# Side-chain requirements of a minibinder for ribosomal protein uL22

## The starting design and its site

The starting design was a 65-residue minibinder that laid two helices against uL22, a protein of the large ribosomal subunit, from the Terrabacteria group. Every structure described here was computed, and every judgement of binding was drawn from those models without any measurement.

Target sequence: MANRVRAVARYIRISPYKARLVCNLVKGMRAEEALDVLRFTPKKAARYVAKLIRSAMANAENNYGLSPADLYVVDIRADDGPRYKRVRFAARGRVRPILKRTTHLTVVLEERVSE

Starting binder sequence: NEVEEEIEELEKQMEKLLRYLYRLYIKEFGGKKGERAYKRAKKIVDKLYEAEMKDVEEEEDEEDQ

Backbone model:
């Protein structure tokens, strides 16, 4: 039976749509390969996803003695978080309201069992 | 101008990502399987590009907390 490690990051201020795209891009990969892909992926969503994967890998190594090279991203998802209102100041003194969305990221790493 | 420069930088980043993904999937799966995996990943990257272009045009990205 393979060991699983879960990590969660909540209230990340990134678009859930963009976060889901990044999650789907790396789902199923070896964790180290996912980090390499994310290094080439632009912008905030990739940075937060990579940070979460690194945290889960560190937990797996520190708490269970698992090798990072044997970990796979068996589940990774982005869920909608709360939204909050911001005010944007536009040209000529105009003010417009905007909604900023947040995202909750979940990753599950699993050790690949070798024989 | 600044918008044009942001678009050029985004396109460069997406091209690097697609090149890396192509090499990765061909190495990992080989031939036809690798090409199918790459095509699937490319669709995701194209959608990500679209979403980033909207942010550049709207100038709505703000720093994280």
């Amino acid at each position: 039976m393979a060991n699983r490690v879960r990590a969660v990051a909540r209230y990340i201020r990134i678009s859930p749509y963009k976060a889901r795209l990044v999650c789907n891009l790396v789902k199923g990969m070896r964790a180290e390969e996912a980090l390499d892909v994310l290094r080439f992926t632009p912008k905030k969503a990739a940075r937060y996803v990579a940070k979460l994967i690194r945290s889960a890998m560190a937990n797996a190594e520190n708490n269970y003695g698992l090798s990072p090279a044997d970990l796979y991203v068996v589940d990774i998802r982005a869920d909608d978080g709360p939204r909050y209102k911001r005010v944007r100041f536009a040209a000529r003194g105009r003010v417009r309201p905007i909604l900023k969305r947040t995202t909750h990221l979940t990753v599950v790493l699993e050790e690949r069992v070798s024989e | 101008n600044e918008v044009e420069e942001e678009i050029e930088e985004l396109e460069k980043q997406m091209e690097k990502l697609l090149r890396y993904l192509y090499r990765l999937y061909i190495k990992e799966f080989g031939g036809k399987k690798g090409e199918r995996a790459y095509k699937r990943a490319k669709k995701i990257v194209d959608k990500l590009y679209e979403a980033e272009m909207k942010d550049v045009e709207e100038e709505e990205d703000e720093e994280d907390q």

Along binder helix 1, Leu10, Gln13 and Met14 gathered around target Pro42, while Leu17, Tyr20 and Leu21 covered a patch formed by target Asp36, Val37, Phe40 and Thr41. Further along, binder Tyr25 met target Met29, and binder Glu28 lay near target Glu33.

On helix 2, binder Ile44, Lys47, Leu48 and Ala51 followed the target helix from Tyr17 to Leu25. Binder Glu52 and Asp55 formed salt bridges with target Lys18, and the acidic tail reached target Arg86 and Arg88.

## The hydrophobic centre and its borders

The first mutant combined K47E and D61E. Binder Lys47 had rested against target Leu21, while Asp61 only grazed target Arg88 and Lys100. The pair was predicted to be harmless but brought no gain, so the starting design remained the current lead. Glu47 kept the contact with Leu21, suggesting that the side chain's carbon stem mattered more than its charge, and Glu61 had no lasting partner.

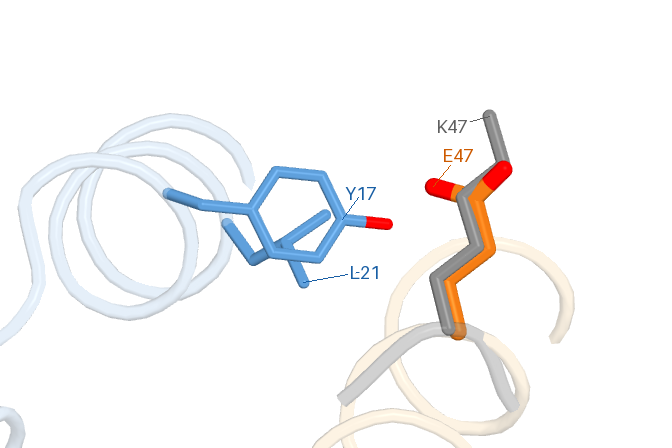
K47E is shown beside target Tyr17 and Leu21, with the old side chain in gray, the new one in orange and target residues in blue. Only one of the repeated predictions is pictured each time, with dashes for its possible hydrogen bonds; the description keeps to bonds found in a majority of the models.

The swaps L17Q, E28I and L48I came next. Binder Leu17 had touched target Phe40 and Thr41, Glu28 had faced target Glu33, and Leu48 had nestled among target Lys18, Leu21 and Val22. This mutant was a poorer predicted binder and could not be placed reliably on the target. A polar amide at position 17 or altered branching at 48 may have disturbed the packing.

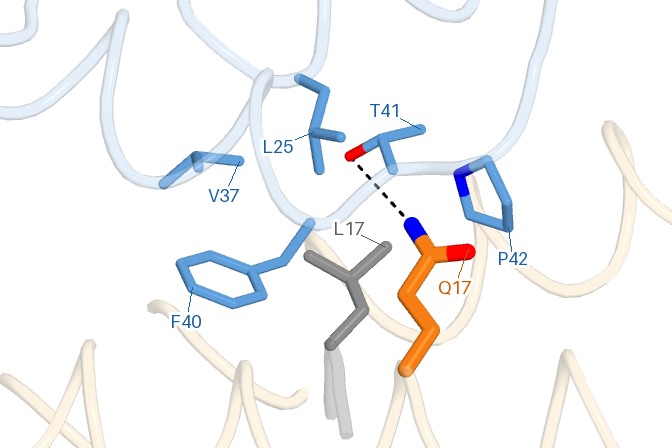
L17Q is shown with target Leu25, Val37, Phe40, Thr41 and Pro42.

L21R replaced the binder leucine lying on target Val37, and E58W changed a residue with no regular contact. The mutant was predicted to bind far more weakly. Its position was uncertain, but the cost of burying a charge in a nonpolar patch offered a plausible explanation.

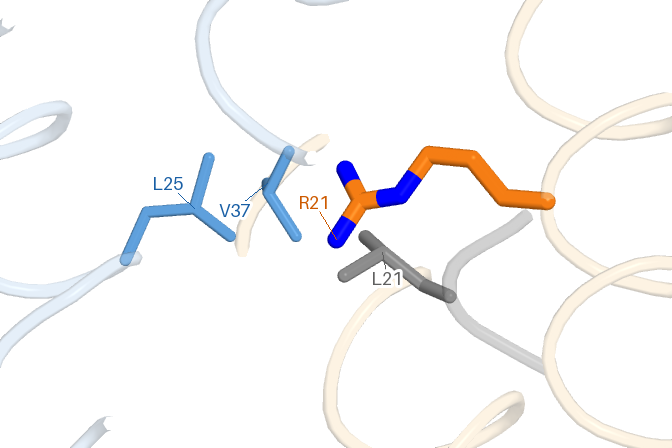
The binder's L21R swap appears beside target Leu25 and Val37.

Three binder leucines changed together in L17V, L21W and L48Y. Between them, they had covered target Phe40, Thr41 and Val37 and the patch around target Val22. The result was a much poorer predicted binder with no dependable placement. Shortening one side chain while adding two bulky rings probably spoiled the fit, although no single swap could be blamed.

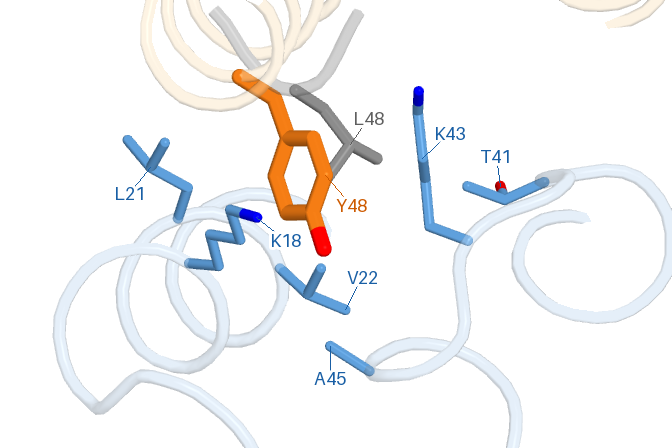
L48Y is drawn among target Lys18, Leu21, Val22, Thr41, Lys43 and Ala45.

Another mutant paired L17Q, at the contact with target Phe40 and Thr41, with E60D, where the glutamate had brushed target Arg88. The combination was predicted to be harmful, and the model left its arrangement unresolved. Since E60D was a conservative, peripheral swap, the loss of leucine's nonpolar surface seemed the likelier cause.

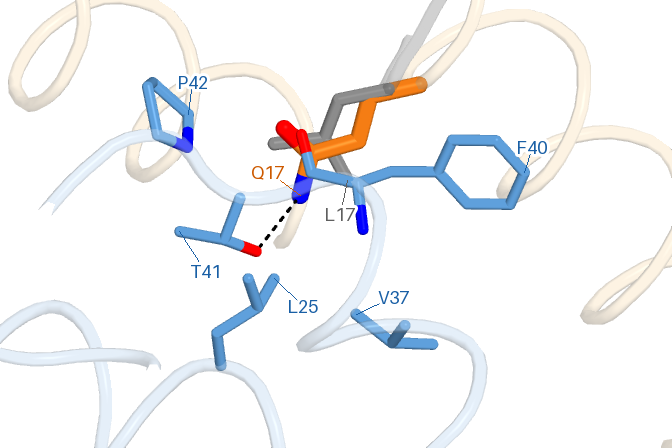
Target Leu25, Val37, Phe40, Thr41 and Pro42 are drawn around L17Q.

Q13R and E62D altered opposite ends of the interface, where binder Gln13 had leaned on target Pro42 and binder Glu62 had formed a salt bridge with target Arg86. This mutant was predicted to bind more weakly. No trustworthy complex emerged, so the contacts could not explain the decline.

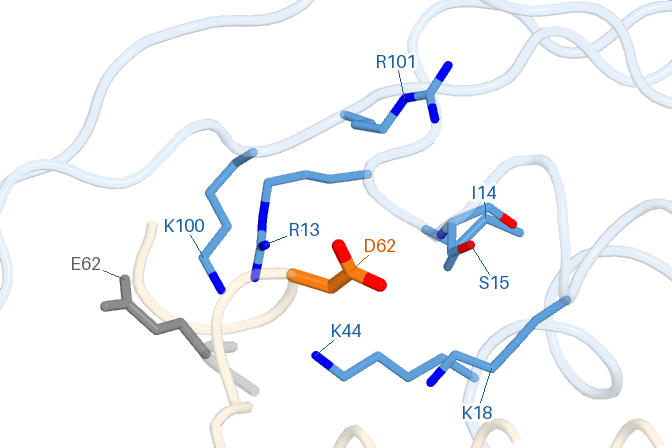
E62D, with the mutant overlaid on the earlier design's pose, is shown with target Arg13, Ile14, Ser15, Lys18, Lys44, Lys100 and Arg101.

L17W, A51V and D64Y each introduced a larger side chain. Binder Leu17 had met target Phe40 and Thr41, Ala51 had sat against target Tyr17 and Lys18, and Asp64 had skimmed target Lys44. Together the swaps were predicted to be very harmful. The binder had no well-defined position, perhaps because tryptophan or valine crowded a closely fitted surface.

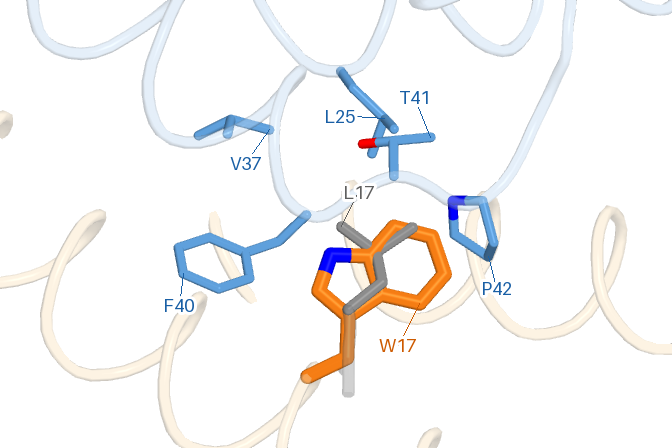
L17W is displayed against target Leu25, Val37, Phe40, Thr41 and Pro42.

## The acidic tail and the surroundings of target Lys18

The next mutant carried K16E, M53I and E62A. Of the original binder residues, only Glu62 had a steady partner, target Arg86. This was a better predicted binder, and it became the current lead with all three swaps carried forward. Glu16 lightly touched target Phe40, while Ile53 and Ala62 made no persistent contact. The salt bridge to Arg86 thus appeared dispensable, but these contacts did not explain the gain.

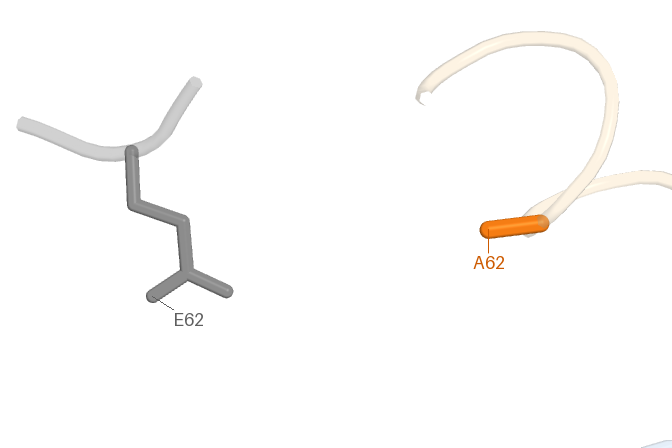
E62A is shown with the old binder overlaid on the new pose and no target residue near enough to draw.

On this background, Q13R was joined by A51E, changing the binder's contacts with target Pro42 and with target Tyr17 and Lys18, respectively. The mutant was predicted to bind more weakly than the current lead. Arg13 hydrogen-bonded to the backbone of target Arg39 and Thr41, and Glu51 kept Lys18 but lost Tyr17. Binder Leu48 and Glu52 also stopped packing against Lys18, and the current lead's salt bridge from binder Glu6 to target Lys43 disappeared. These losses apparently outweighed the new hydrogen bonding.

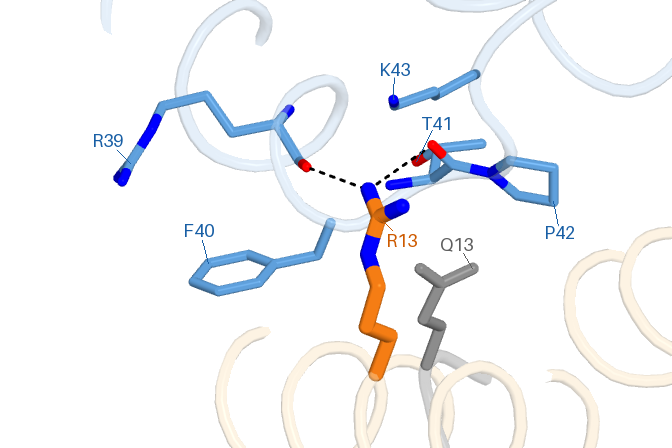
Q13R appears alongside target Arg39, Phe40, Thr41, Pro42 and Lys43.

A51M and D55E lengthened the binder alanine beside target Tyr17 and Lys18 and the aspartate paired with Lys18. A poorer predicted binder resulted. Both new residues kept those contacts, binder Tyr49 reached target Pro42, and binder Glu52 gained a salt bridge to target Lys43. On helix 1, however, Glu6 lost Lys43, and Leu10 and Met14 left Pro42. Extra length on one helix may have eased the other away.

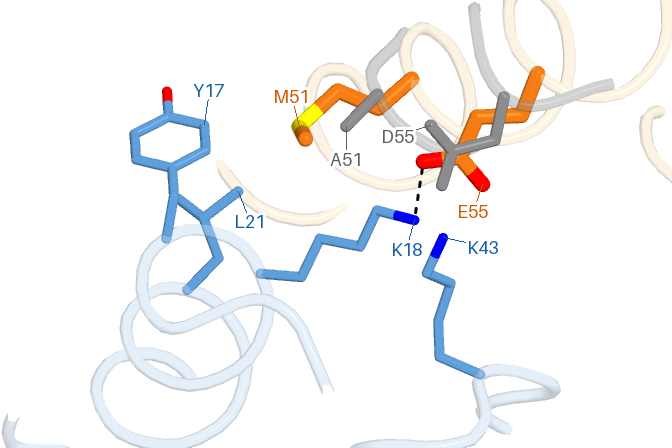
A51M and D55E are shown with target Tyr17, Lys18, Leu21 and Lys43.

D55E was then combined with Q65A. Binder Asp55 had paired with target Lys18, and the terminal Gln65 had made hydrogen bonds to target Arg96 and, backbone to backbone, Ala91. The swaps were predicted to be harmful. Glu55 retained its salt bridge, but Ala65 had no stable partner, and binder Glu6 and Leu10 again lost target Lys43 and Pro42. The recurrence cast suspicion on the longer acid at position 55, although it was never tested alone.

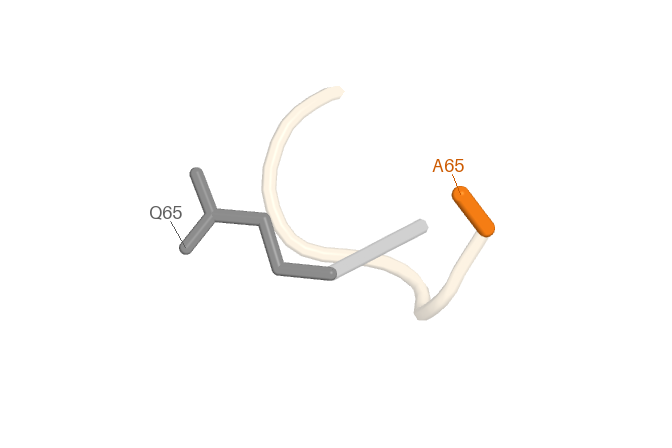
Q65A is drawn with the old binder superimposed on the new pose, with no target residue close enough to include.

I44M and A51Q changed two binder residues on helix 2, the first of which had contacted target Leu21, Asn24 and Leu25, and the second target Tyr17 and Lys18. The mutant was predicted to bind much more weakly, and its docking was uncertain. Methionine may have fitted less well than branched isoleucine, or glutamine may have needed more room than position 51 allowed.

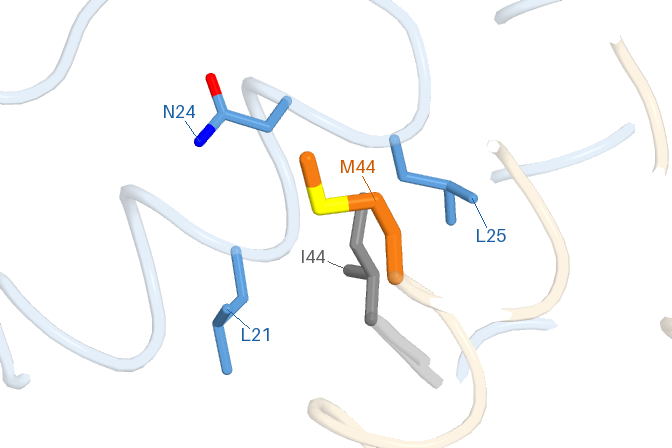
I44M is shown facing target Leu21, Asn24 and Leu25.

E16K restored the original lysine where binder Glu16 had grazed target Phe40, and D55A removed the carboxylate paired with target Lys18. This was a far poorer predicted binder, for which no reliable complex was obtained. Because the starting design had docked with Lys16 present, the missing salt bridge was the stronger suspect, though both swaps could have contributed.

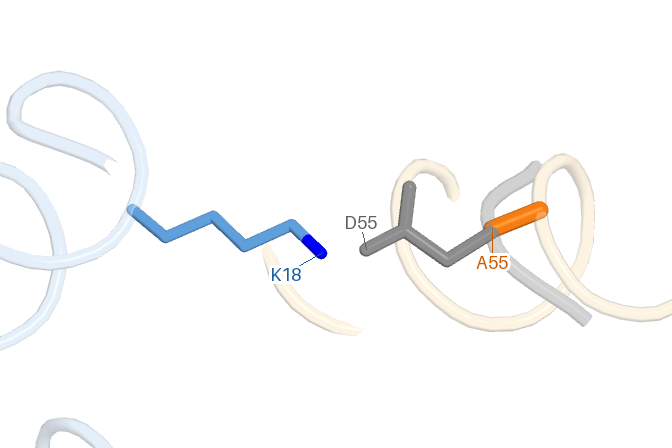
D55A is pictured next to target Lys18.

## The target surface from Glu33 to Pro42

L24R and F29Y both lay in binder helix 1. Leu24 had made only glancing contact with target Met29, Glu33 and Val37, and Phe29 had no consistent partner. The pair was predicted to be helpful, and both swaps entered the current lead. Arg24 lay against Met29 and Glu33 and formed a salt bridge with the latter, whereas Tyr29 remained unengaged. A positive charge beside this acidic patch was a plausible benefit, although the swaps were not separated.

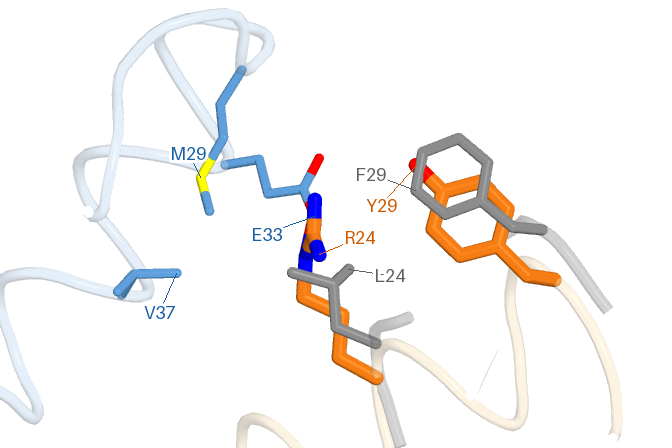
L24R and F29Y are shown with target Met29, Glu33 and Val37.

E6I and E28H replaced two binder glutamates, one paired with target Lys43 and the other close to the like charge of target Glu33. The mutant was predicted to bind more weakly than the current lead. Ile6 made no sustained contact, and His28 scarcely reached Glu33. Any relief of repulsion was presumably too small to repay the lost salt bridge.

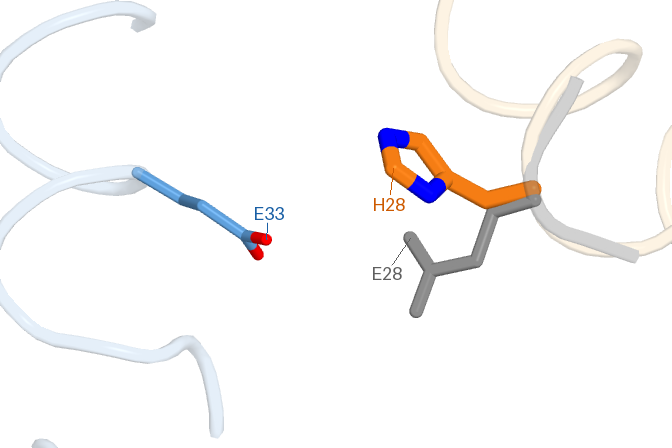
E28H is drawn opposite target Glu33.

N1S changed the binder's first residue, which had no steady contact, and Y20H changed the ring resting on target Val37 and Phe40. Predicted to bind more tightly, this mutant became the current lead with both swaps retained. His20 touched the same two residues, and Ser1 stayed free of the target, so the contacts left the improvement unexplained.

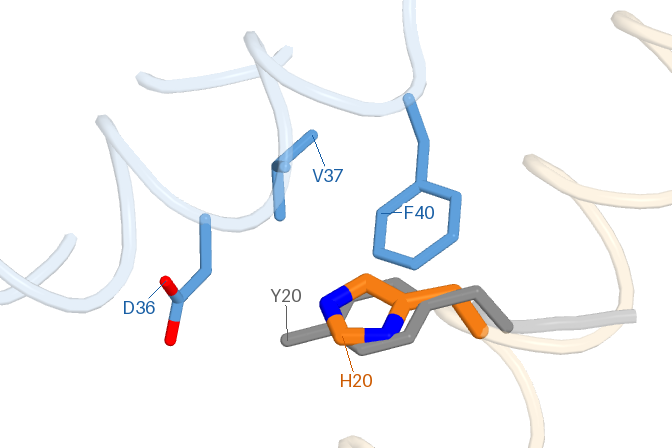
Y20H appears with target Asp36, Val37 and Phe40.

K39R and Y49F were conservative swaps in binder helix 2, at positions without regular target contact. They were predicted to be strongly harmful. Arg39 found no partner and Phe49 just reached target Pro42, while binder Leu10 and Met14 lost that proline and binder Glu6 lost target Lys43. A change in how the binder's helices sat together might have displaced the start of helix 1.

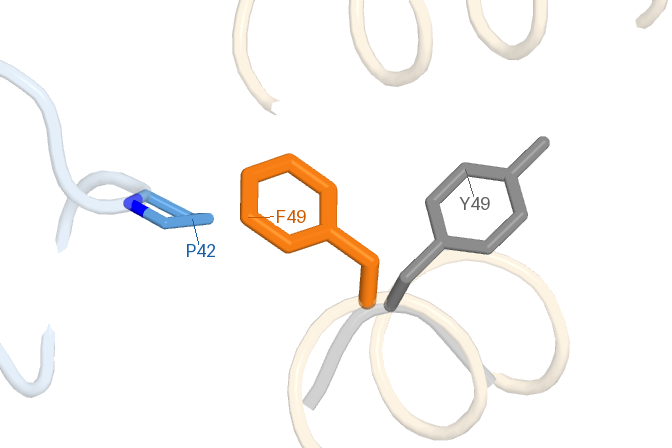
Y49F is shown near target Pro42.

## The resulting interface

The best design overall was the mutant that introduced N1S and Y20H, which also inherited K16E, L24R, F29Y, M53I and E62A. It was a far better predicted binder than the starting design, and its interface was modelled with confidence. In this complex, binder Arg24 still lay against target Glu33 but made its salt bridge with target Asp36.

Final binder sequence: SEVEEEIEELEKQMEELLRHLYRRYIKEYGGKKGERAYKRAKKIVDKLYEAEIKDVEEEEDAEDQ

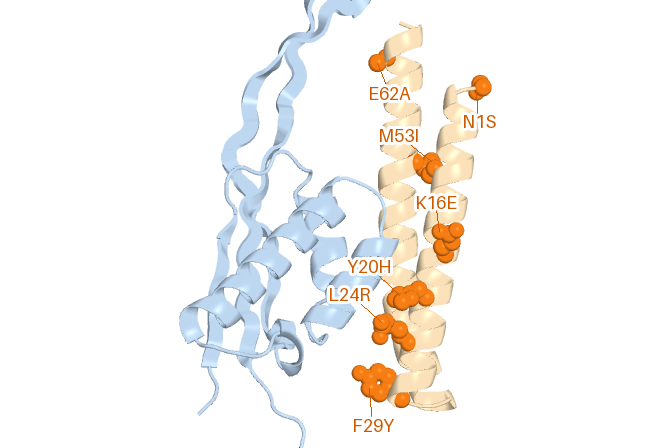
The whole final complex is shown with the target in pale blue, the binder in pale orange and the side chains that differ from the start as orange spheres.

The predictions favored a closely fitted aliphatic centre. Binder Leu17 and Leu21 covered target Val37, Phe40 and Thr41, while binder Ile44 and Leu48 lay around target Leu21. Every mutant that changed the polarity, size or branching of these four residues fared worse, as did every one that enlarged binder Ala51. Since swaps always came in groups, the preferences at single positions remained inferences.

Around that centre, the models favored complementary charges: binder Glu52 and the short Asp55 at target Lys18, binder Glu6 at target Lys43, and binder Arg24 beside target Glu33 and Asp36. Histidine suited binder position 20, position 47 tolerated either charge, and the tail's salt bridge to target Arg86 could be given up. The predictions also favored keeping binder Leu10, Gln13 and Met14 around target Pro42, and avoiding swaps, however conservative or distant, that drew this end of helix 1 away from the target.